Q: What chemical problem does this site pose for an antibody?

A: The target, a tail assembly chaperone from Drexlerviridae, presents methionine-rich helices beside loops bearing charged and polar groups. A binder has to cover the oily surface without burying polar atoms unpaired. Computation, rather than measurement, supplies every structure here and every judgment of whether binding rises, falls or holds.

Q: The target sequence is: MSKKFKITLGRLPDFKLPVSMTLQNGETGDMCFTVRHLKASELQEMMQQEKPVSDVEFIKTIASGWDLEEEFNDENIAELLSLFPMAAASMMEAYTAAMIGARAKN

The starting antibody Fv is: VH: EVQLVESGGGLVQPGGSLRLSCAASGFTTTLLSDHWVRQAPGKGLEWVASIKPSSGSTYYADSVKGRFTISADTSKNTAYLQMNSLRAEDTAVYYCARLYFIVNWSRMYWGQGTLVTVSS VL: DIQMTQSPSSLSASVGDRVTITCRASQSIEIGLAWYQQKPGKAPKLLIYSATSLQSGVPSRFSGSRSGTDFTLTISSLQPEDFATYYCQQSYSPPLTFGQGTKVEIK

Structure prediction before any mutation:
Amino acid sequence: MSKKFKITLGRLPDFKLPVSMTLQNGETGDMCFTVRHLKASELQEMMQQEKPVSDVEFIKTIASGWDLEEEFNDENIAELLSLFPMAAASMMEAYTAAMIGARAKN
Amino acid sequence: EVQLVESGGGLVQPGGSLRLSCAASGFTTTLLSDHWVRQAPGKGLEWVASIKPSSGSTYYADSVKGRFTISADTSKNTAYLQMNSLRAEDTAVYYCARLYFIVNWSRMYWGQGTLVTVSS
Amino acid sequence: DIQMTQSPSSLSASVGDRVTITCRASQSIEIGLAWYQQKPGKAPKLLIYSATSLQSGVPSRFSGSRSGTDFTLTISSLQPEDFATYYCQQSYSPPLTFGQGTKVEIK
Repeated sequence: MSKKFKITLGRLPDFKLPVSMTLQNGETGDMCFTVRHLKASELQEMMQQEKPVSDVEFIKTIASGWDLEEEFNDENIAELLSLFPMAAASMMEAYTAAMIGARAKN
Repeated sequence: EVQLVESGGGLVQPGGSLRLSCAASGFTTTLLSDHWVRQAPGKGLEWVASIKPSSGSTYYADSVKGRFTISADTSKNTAYLQMNSLRAEDTAVYYCARLYFIVNWSRMYWGQGTLVTVSS
Repeated sequence: DIQMTQSPSSLSASVGDRVTITCRASQSIEIGLAWYQQKPGKAPKLLIYSATSLQSGVPSRFSGSRSGTDFTLTISSLQPEDFATYYCQQSYSPPLTFGQGTKVEIK
């Protein structure tokens, strides 16, 4: 049984998003982002650009923080992407599943 | 500027095989899925296959299931369509395309197309 | 699968005419509809996305509208370069599906 969140018009609260990633050696790493609850219009605008957003821009648009010891900033996001090249894609899949799963089954 | 360029089309006999390639340039993101869409002569557009960027999950139109295989090589920024057991009805211009697969209102990025002709 | 029923399949028009093309979705697709223009031997070119939004670089004579599951592409004053085939495409739910096309011919 889940708690019900009372709907308030405007921006919904940020939430925690667990993301799993695979190292080159096959081991898995887990981390957790703090992500914004974006409106559908904000996601749509990002996805309609003539040139697709970069992985760094995507992470910064969706996330406001993470549970890593390192500070959430451009330098450390770039380092994350150098270690885990698919981090942005994994985050997008987790984010979309959380947003869709919270509203509708499959 | 982003660009998708298909190659590998040609003339093949029924029952034959072809492998199409879609080379991407100018894309600096891992967020887009790769797709193949075809257009038979004088006909409309038909989705053929898709592959997700992170999981590698694949999806096929019923008309090609079991005969076609989509794949991607992220290190080369290239997607492929392996077409086996080709039939006359597979004759079409094949376009590759990219879009944010999970987000349904995504802009599509299109290649120029490559012609596949299946004829005795 | 979501079927897109496009009409008419063809039309003849003169330069300066107002042209309308319609698409009906078999179920709700919200605003997840795009309009494409295709000339022979070329890839489809995006005109309208999200049902009503004009793509950058597309002339303002093109417009899109929505009423429920009915979508309309309008060309307010047809120009010589507008003779082409037009497709609607739903981008709401996989598999991505297209209308059968509308060929706009010179009268």

How are residues and rounds described?

A: Numbering runs sequentially along each chain. Binder residues are marked VH or VL, and unmarked ones belong to the target. Each round mutates the parent, the best design so far, and is compared with it.

Q: If VH L31->M in CDR-H1 were adopted, would it be worth keeping?

A: Yes, predicted binding improves, and this becomes the parent. Methionine meets the same F58, A88 and M92 as leucine, so its flexible, unbranched chain may simply fit better. The contacts alone don't explain the gain, especially as VH T29 and VH Y100 lose their hydrogen bonds to the V53 backbone.

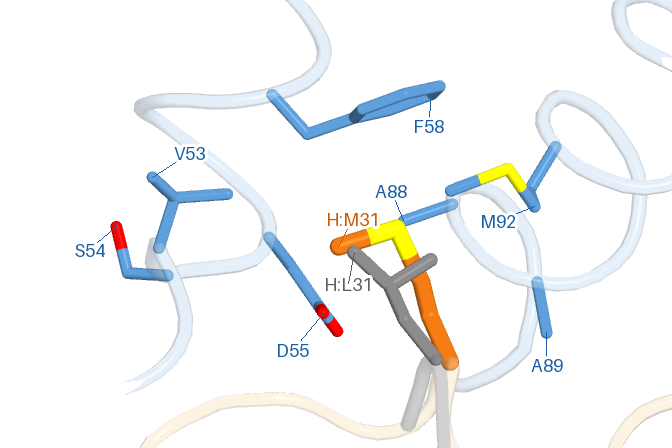
VH L31->M near F58, A88 and M92, with the old side chain gray, the new one orange and target residues blue. In every panel, a dashed line is a polar contact in that particular model; the discussion ignores those that don't recur across predictions.

Q: What's the binding verdict on VL E30->Q in CDR-L1 together with VL Y92->Q in CDR-L3?

A: Indifferent: no real change is predicted, so the parent stays. Neutralizing VL E30 removes a salt bridge with R103, while VL position 92 has no lasting contact before or after. The bridge seems dispensable, though the paired mutations could mask each other.

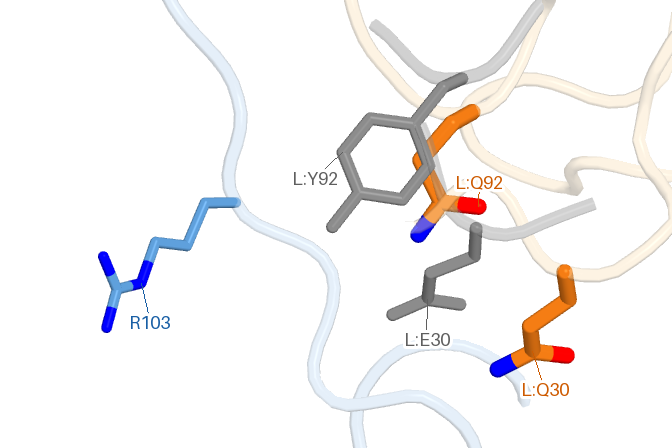
VL E30->Q and VL Y92->Q, shown with target R103.

Q: Does VH R107->N in CDR-H3 weaken binding?

A: Yes, in the prediction it does, and it is dropped. With arginine, this residue lies against Q48 and E50 and makes a backbone-to-backbone hydrogen bond with M47. Asparagine keeps only the Q48 contact. Losing a backbone bond suggests that the long side chain also helps position the loop.

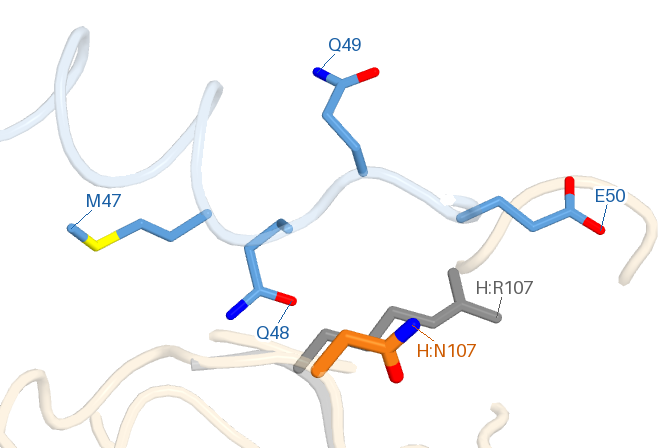
VH R107->N beside target M47, Q48, Q49 and E50.

Q: Would VH Y100->F, also in CDR-H3, be worth keeping?

A: No, modelled binding declines. Tyrosine rests against M47 and M92, and phenylalanine keeps both while adding P52 and V53, so the contacts don't account for the loss. The missing hydroxyl may matter, although its bond to V53 is already absent in this parent.

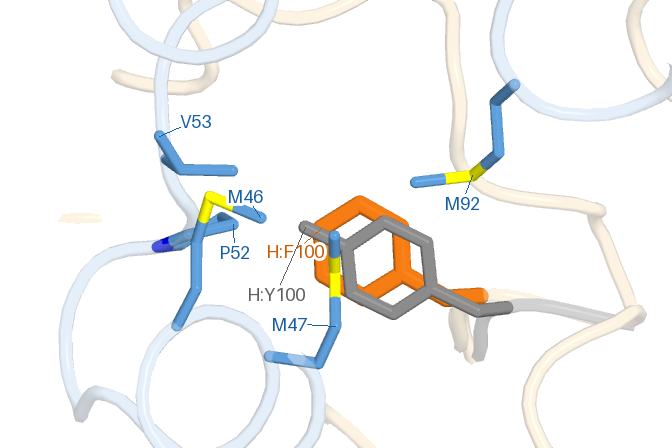
VH Y100->F among target M47, P52, V53 and M92.

Q: What's the verdict on VH Y100->L?

A: Unfavorable: weaker binding is predicted. Leucine retains M47 but loses M92, and VH R107 gives up its hold on M47 and Q48. A smaller, nonaromatic side chain may support this part of the loop less well.

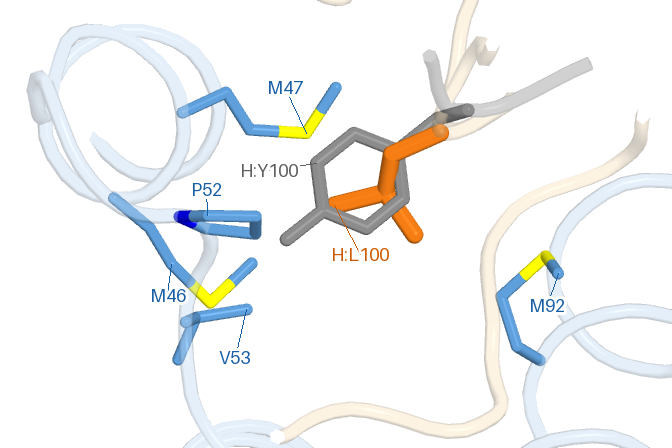
VH Y100->L with target M47 and M92.

Q: Does VH Y100->I combined with VH S106->I weaken binding?

A: Yes, the computed loss is large. Isoleucine at VH 100 only grazes M47 and P52, while VH 106 remains marginal with either side chain. VH I102 gains hydrophobic contacts, but VH R107 loses M47, Q48 and E50. Two beta-branched residues may distort the loop, though the blame can't be divided between them.

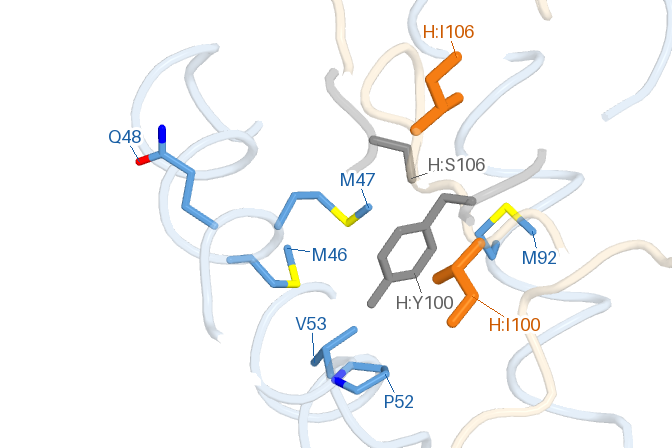
VH Y100->I and VH S106->I near target M47, Q48, P52 and M92.

Q: If VH Y109->S in CDR-H3 were adopted, would it help?

A: No, binding is expected to decline. Tyrosine lies against P52 and hydrogen-bonds to the Q49 backbone. Serine also has a hydroxyl but is apparently too short to deliver it, and both contacts vanish. VH R107 also trades its backbone bond with M47 for a bond to the Q48 backbone.

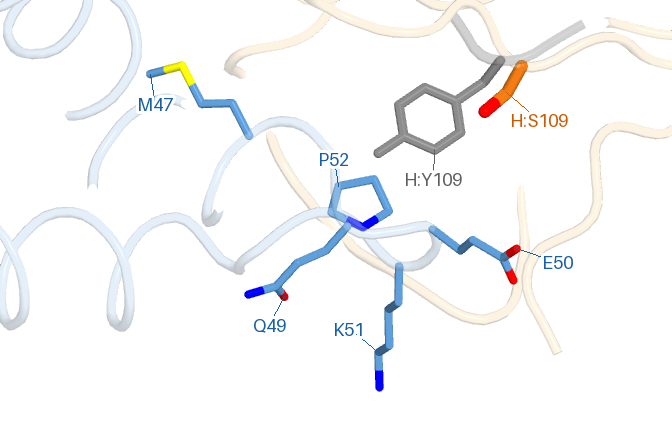
VH Y109->S beside target Q49, E50 and P52.

Q: What's the binding verdict on the framework mutation VL Y49->F?

A: Indifferent: predicted binding holds level, and the parent is unchanged. Either ring sits against Q48, so the hydroxyl seems to contribute little here.

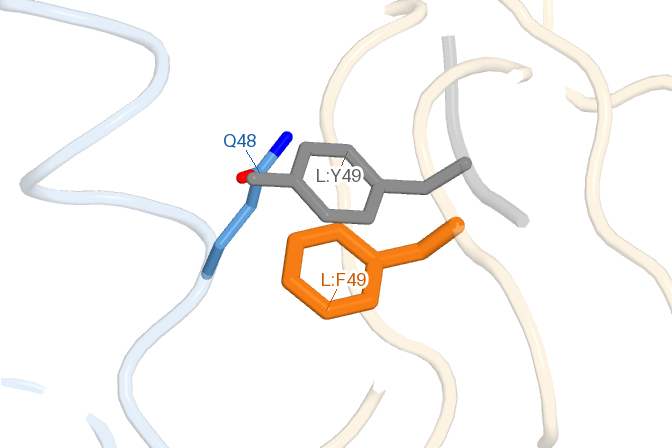
VL Y49->F next to target Q48.

Q: Does VH Y100->W weaken binding?

A: Yes, it is predicted to. Tryptophan reaches M47, P52 and V53 but loses M92, and the backbone bond between VH R107 and M47 disappears. Since phenylalanine also falls short, an aromatic ring alone seems insufficient.

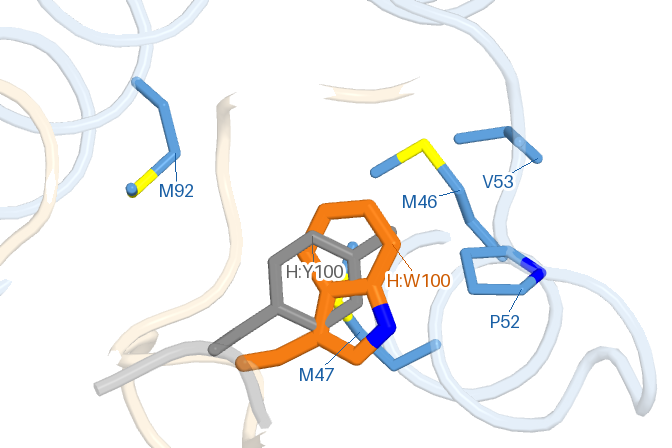
VH Y100->W among target M47, P52, V53 and M92.

Q: Would VH K52->S in CDR-H2 be worth adopting?

A: Not especially; computed binding barely changes, so lysine stays. It forms a salt bridge with E93 in the starting design, but in this parent it only brushes that residue, as does serine. There is probably little to lose.

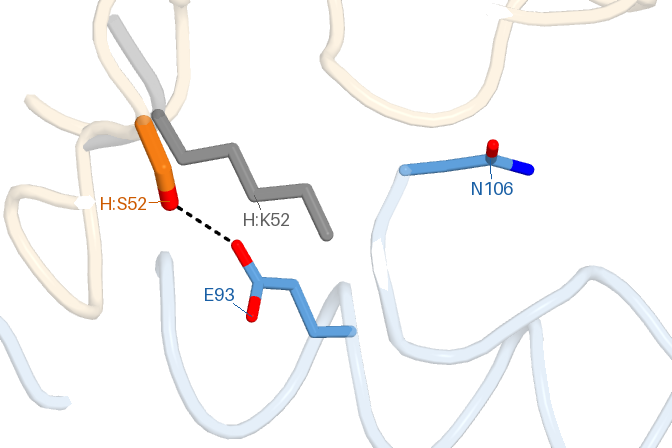
VH K52->S near target E93.

Q: What's the verdict on VH Y100->G?

A: Strongly unfavorable: much weaker binding is predicted. Glycine loses M92 and scarcely reaches M47, probably leaving a gap and a floppier loop. New hydrogen bonds from VH S55 to E93 don't make up for it. Tyrosine's particular shape and polar tip may explain why it beats each replacement.

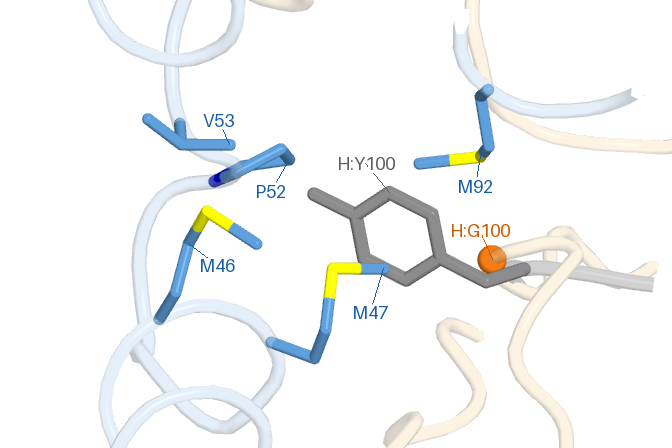
VH Y100->G with target M47 and M92.

Q: Does VH T28->D in CDR-H1, together with VH V103->Y in CDR-H3, weaken binding?

A: No, the pair strengthens it in the prediction, and both enter the parent. Aspartate keeps threonine's S54 contact and backbone bond with D55, and adds a salt bridge with K51. Valine touches M47 and I100, whereas the larger tyrosine leaves M47 and spreads across L43, T96, M99 and I100. VH Y100 also regains its bond to the V53 backbone. Charge pairing and broader hydrophobic cover could both help, but neither is tested alone.

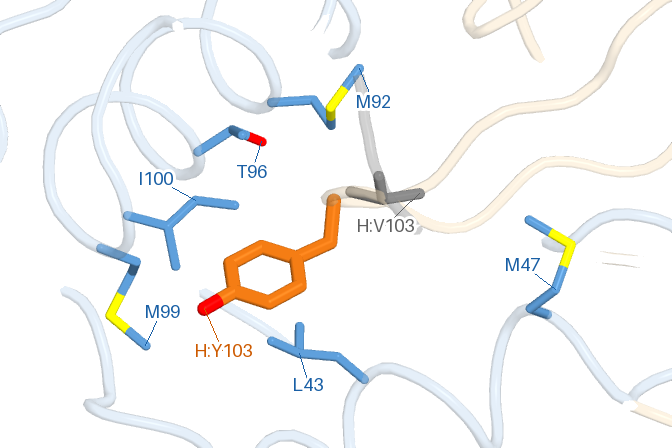
VH V103->Y among target L43, M47, T96, M99 and I100.

Q: If VH W105->N and VH R107->H were adopted in CDR-H3, would they be worth keeping?

A: No, predicted binding falls sharply. Tryptophan covers A40, L43, Q44 and M47, and in this parent arginine hydrogen-bonds to the backbone of M47, Q49 and E50. Both replacements bond to Q48 instead, which seems a poor exchange for a broad ring and a long hydrogen-bond donor. The tryptophan's share of the loss isn't isolated.

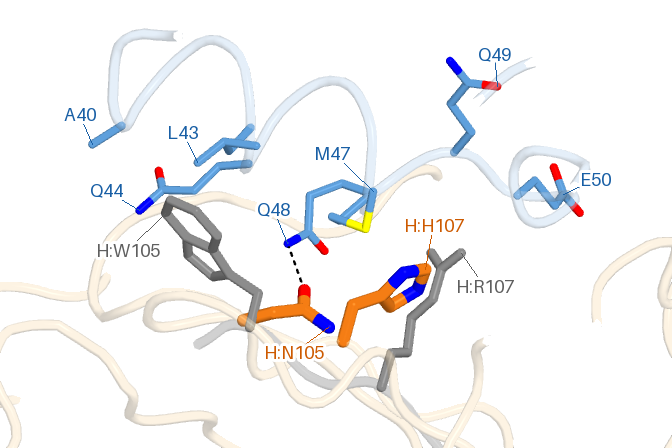
VH W105->N and VH R107->H near target L43, Q44, M47, Q48 and E50.

Q: What's the binding verdict on VH G26->Y in CDR-H1?

A: Unfavorable: modelled binding is weaker. Glycine hardly meets K51, while tyrosine lies against it, so the contacts offer no explanation. Glycine may allow a backbone shape that tyrosine strains.

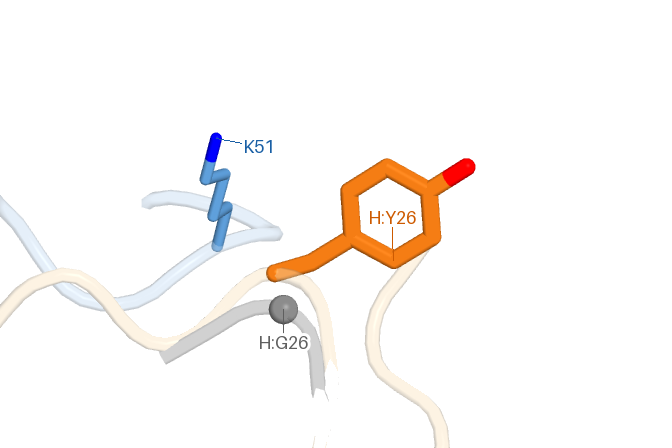
VH G26->Y beside target K51.

Q: Does VH N104->L in CDR-H3 weaken binding?

A: No, it is predicted to strengthen it, and this becomes the parent. Asparagine only skims I100, while leucine settles against it, taking over that contact from VH Y103. VH I102 also reaches M46. A nonpolar side chain plausibly suits an isoleucine neighbor better than an amide does.

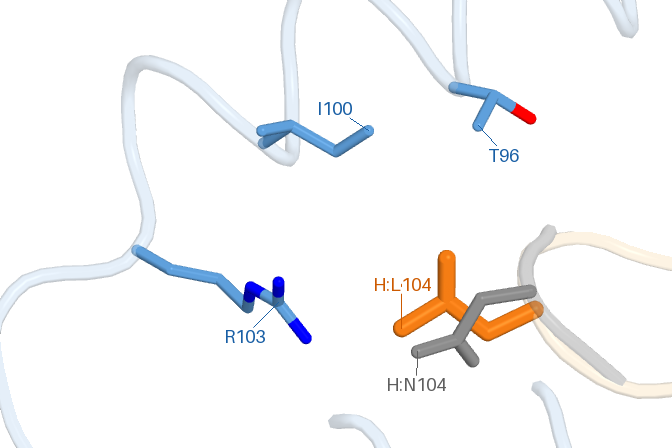
VH N104->L near target T96, I100 and R103.

Q: Would VH T30->S in CDR-H1 be worth keeping?

A: Not especially; expected binding is about the same, so threonine remains. Serine preserves the hydrogen bonds to D55 and the M86 contact, fits less closely against D55, and adds a bond to the A89 backbone. The shared hydroxyl seems to matter more than the methyl group.

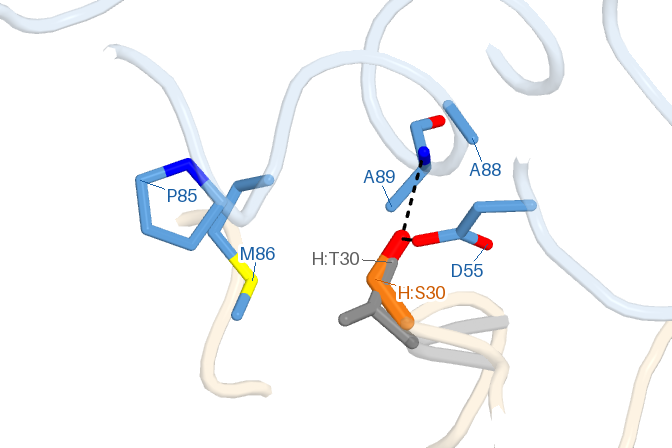
VH T30->S with target D55, M86 and A89.

Q: What's the verdict on VH Y103->I?

A: Strongly unfavorable: predicted binding is much weaker, and tyrosine stays. Isoleucine touches T96 and I100 but loses L43 and M99. Elsewhere, VH F101 loses M92, VH I102 loses F58, and the salt bridge between VH K52 and E93, present in this parent, breaks. Like the original valine, isoleucine is compact and branched, which suggests that this patch prefers a ring's reach.

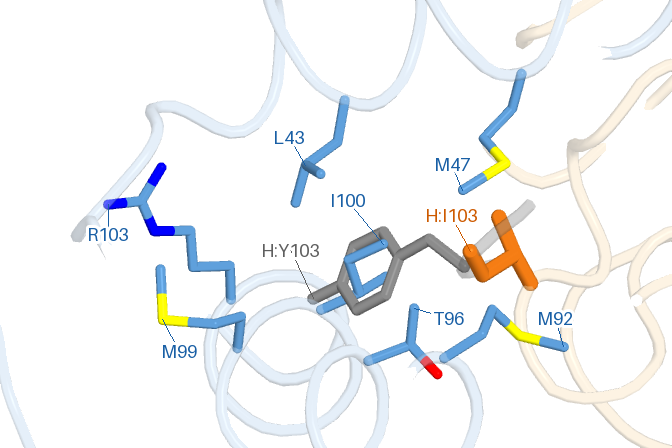
VH Y103->I among target L43, T96, M99 and I100.

Q: Which design comes out best overall?

A: The one carrying VH T28->D, VH L31->M, VH V103->Y and VH N104->L. It is predicted to bind far better than the start, and its interface is modelled with confidence.

Its sequence is: VH: EVQLVESGGGLVQPGGSLRLSCAASGFDTTMLSDHWVRQAPGKGLEWVASIKPSSGSTYYADSVKGRFTISADTSKNTAYLQMNSLRAEDTAVYYCARLYFIYLWSRMYWGQGTLVTVSS VL: DIQMTQSPSSLSASVGDRVTITCRASQSIEIGLAWYQQKPGKAPKLLIYSATSLQSGVPSRFSGSRSGTDFTLTISSLQPEDFATYYCQQSYSPPLTFGQGTKVEIK

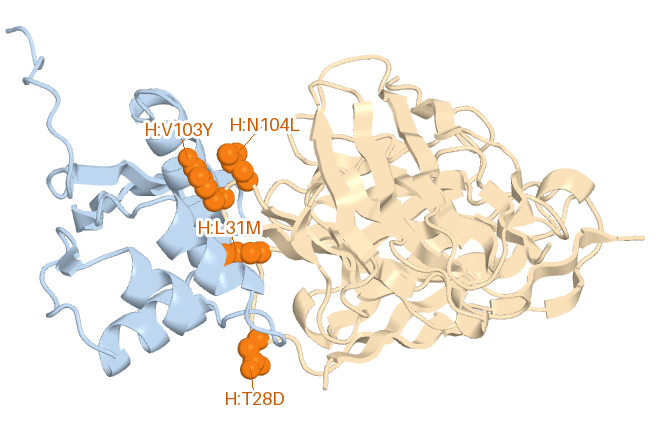
The final complex, with the target pale blue, the binder pale orange and side chains that differ from the start as orange spheres.

Q: What does this target want from a binder?

A: The predictions favor broad hydrophobic cover of its helices, mostly from CDR-H3. That means tyrosine at VH 100 against M47 and P52, tyrosine at VH 103 across L43, T96 and M99, and leucine at VH 104 against I100. VH I102 and VH W105 extend the cover around M47, though neither is varied alone. In CDR-H1, methionine is preferred to leucine at VH 31, against F58 and M92.

Along the target loop, they favor side chains long enough to hydrogen-bond to its backbone, namely VH R107 and VH Y109. Threonine or serine at VH 30 serves D55, and aspartate at VH 28 pairs with K51, although its separate benefit is uncertain. VH 52 and VL 30, 49 and 92 tolerate the changes tried.

They disfavor replacing VH Y100, even with another aromatic residue, shortening the side chains at VH 103, 107 or 109, and putting a bulky ring in place of VH G26.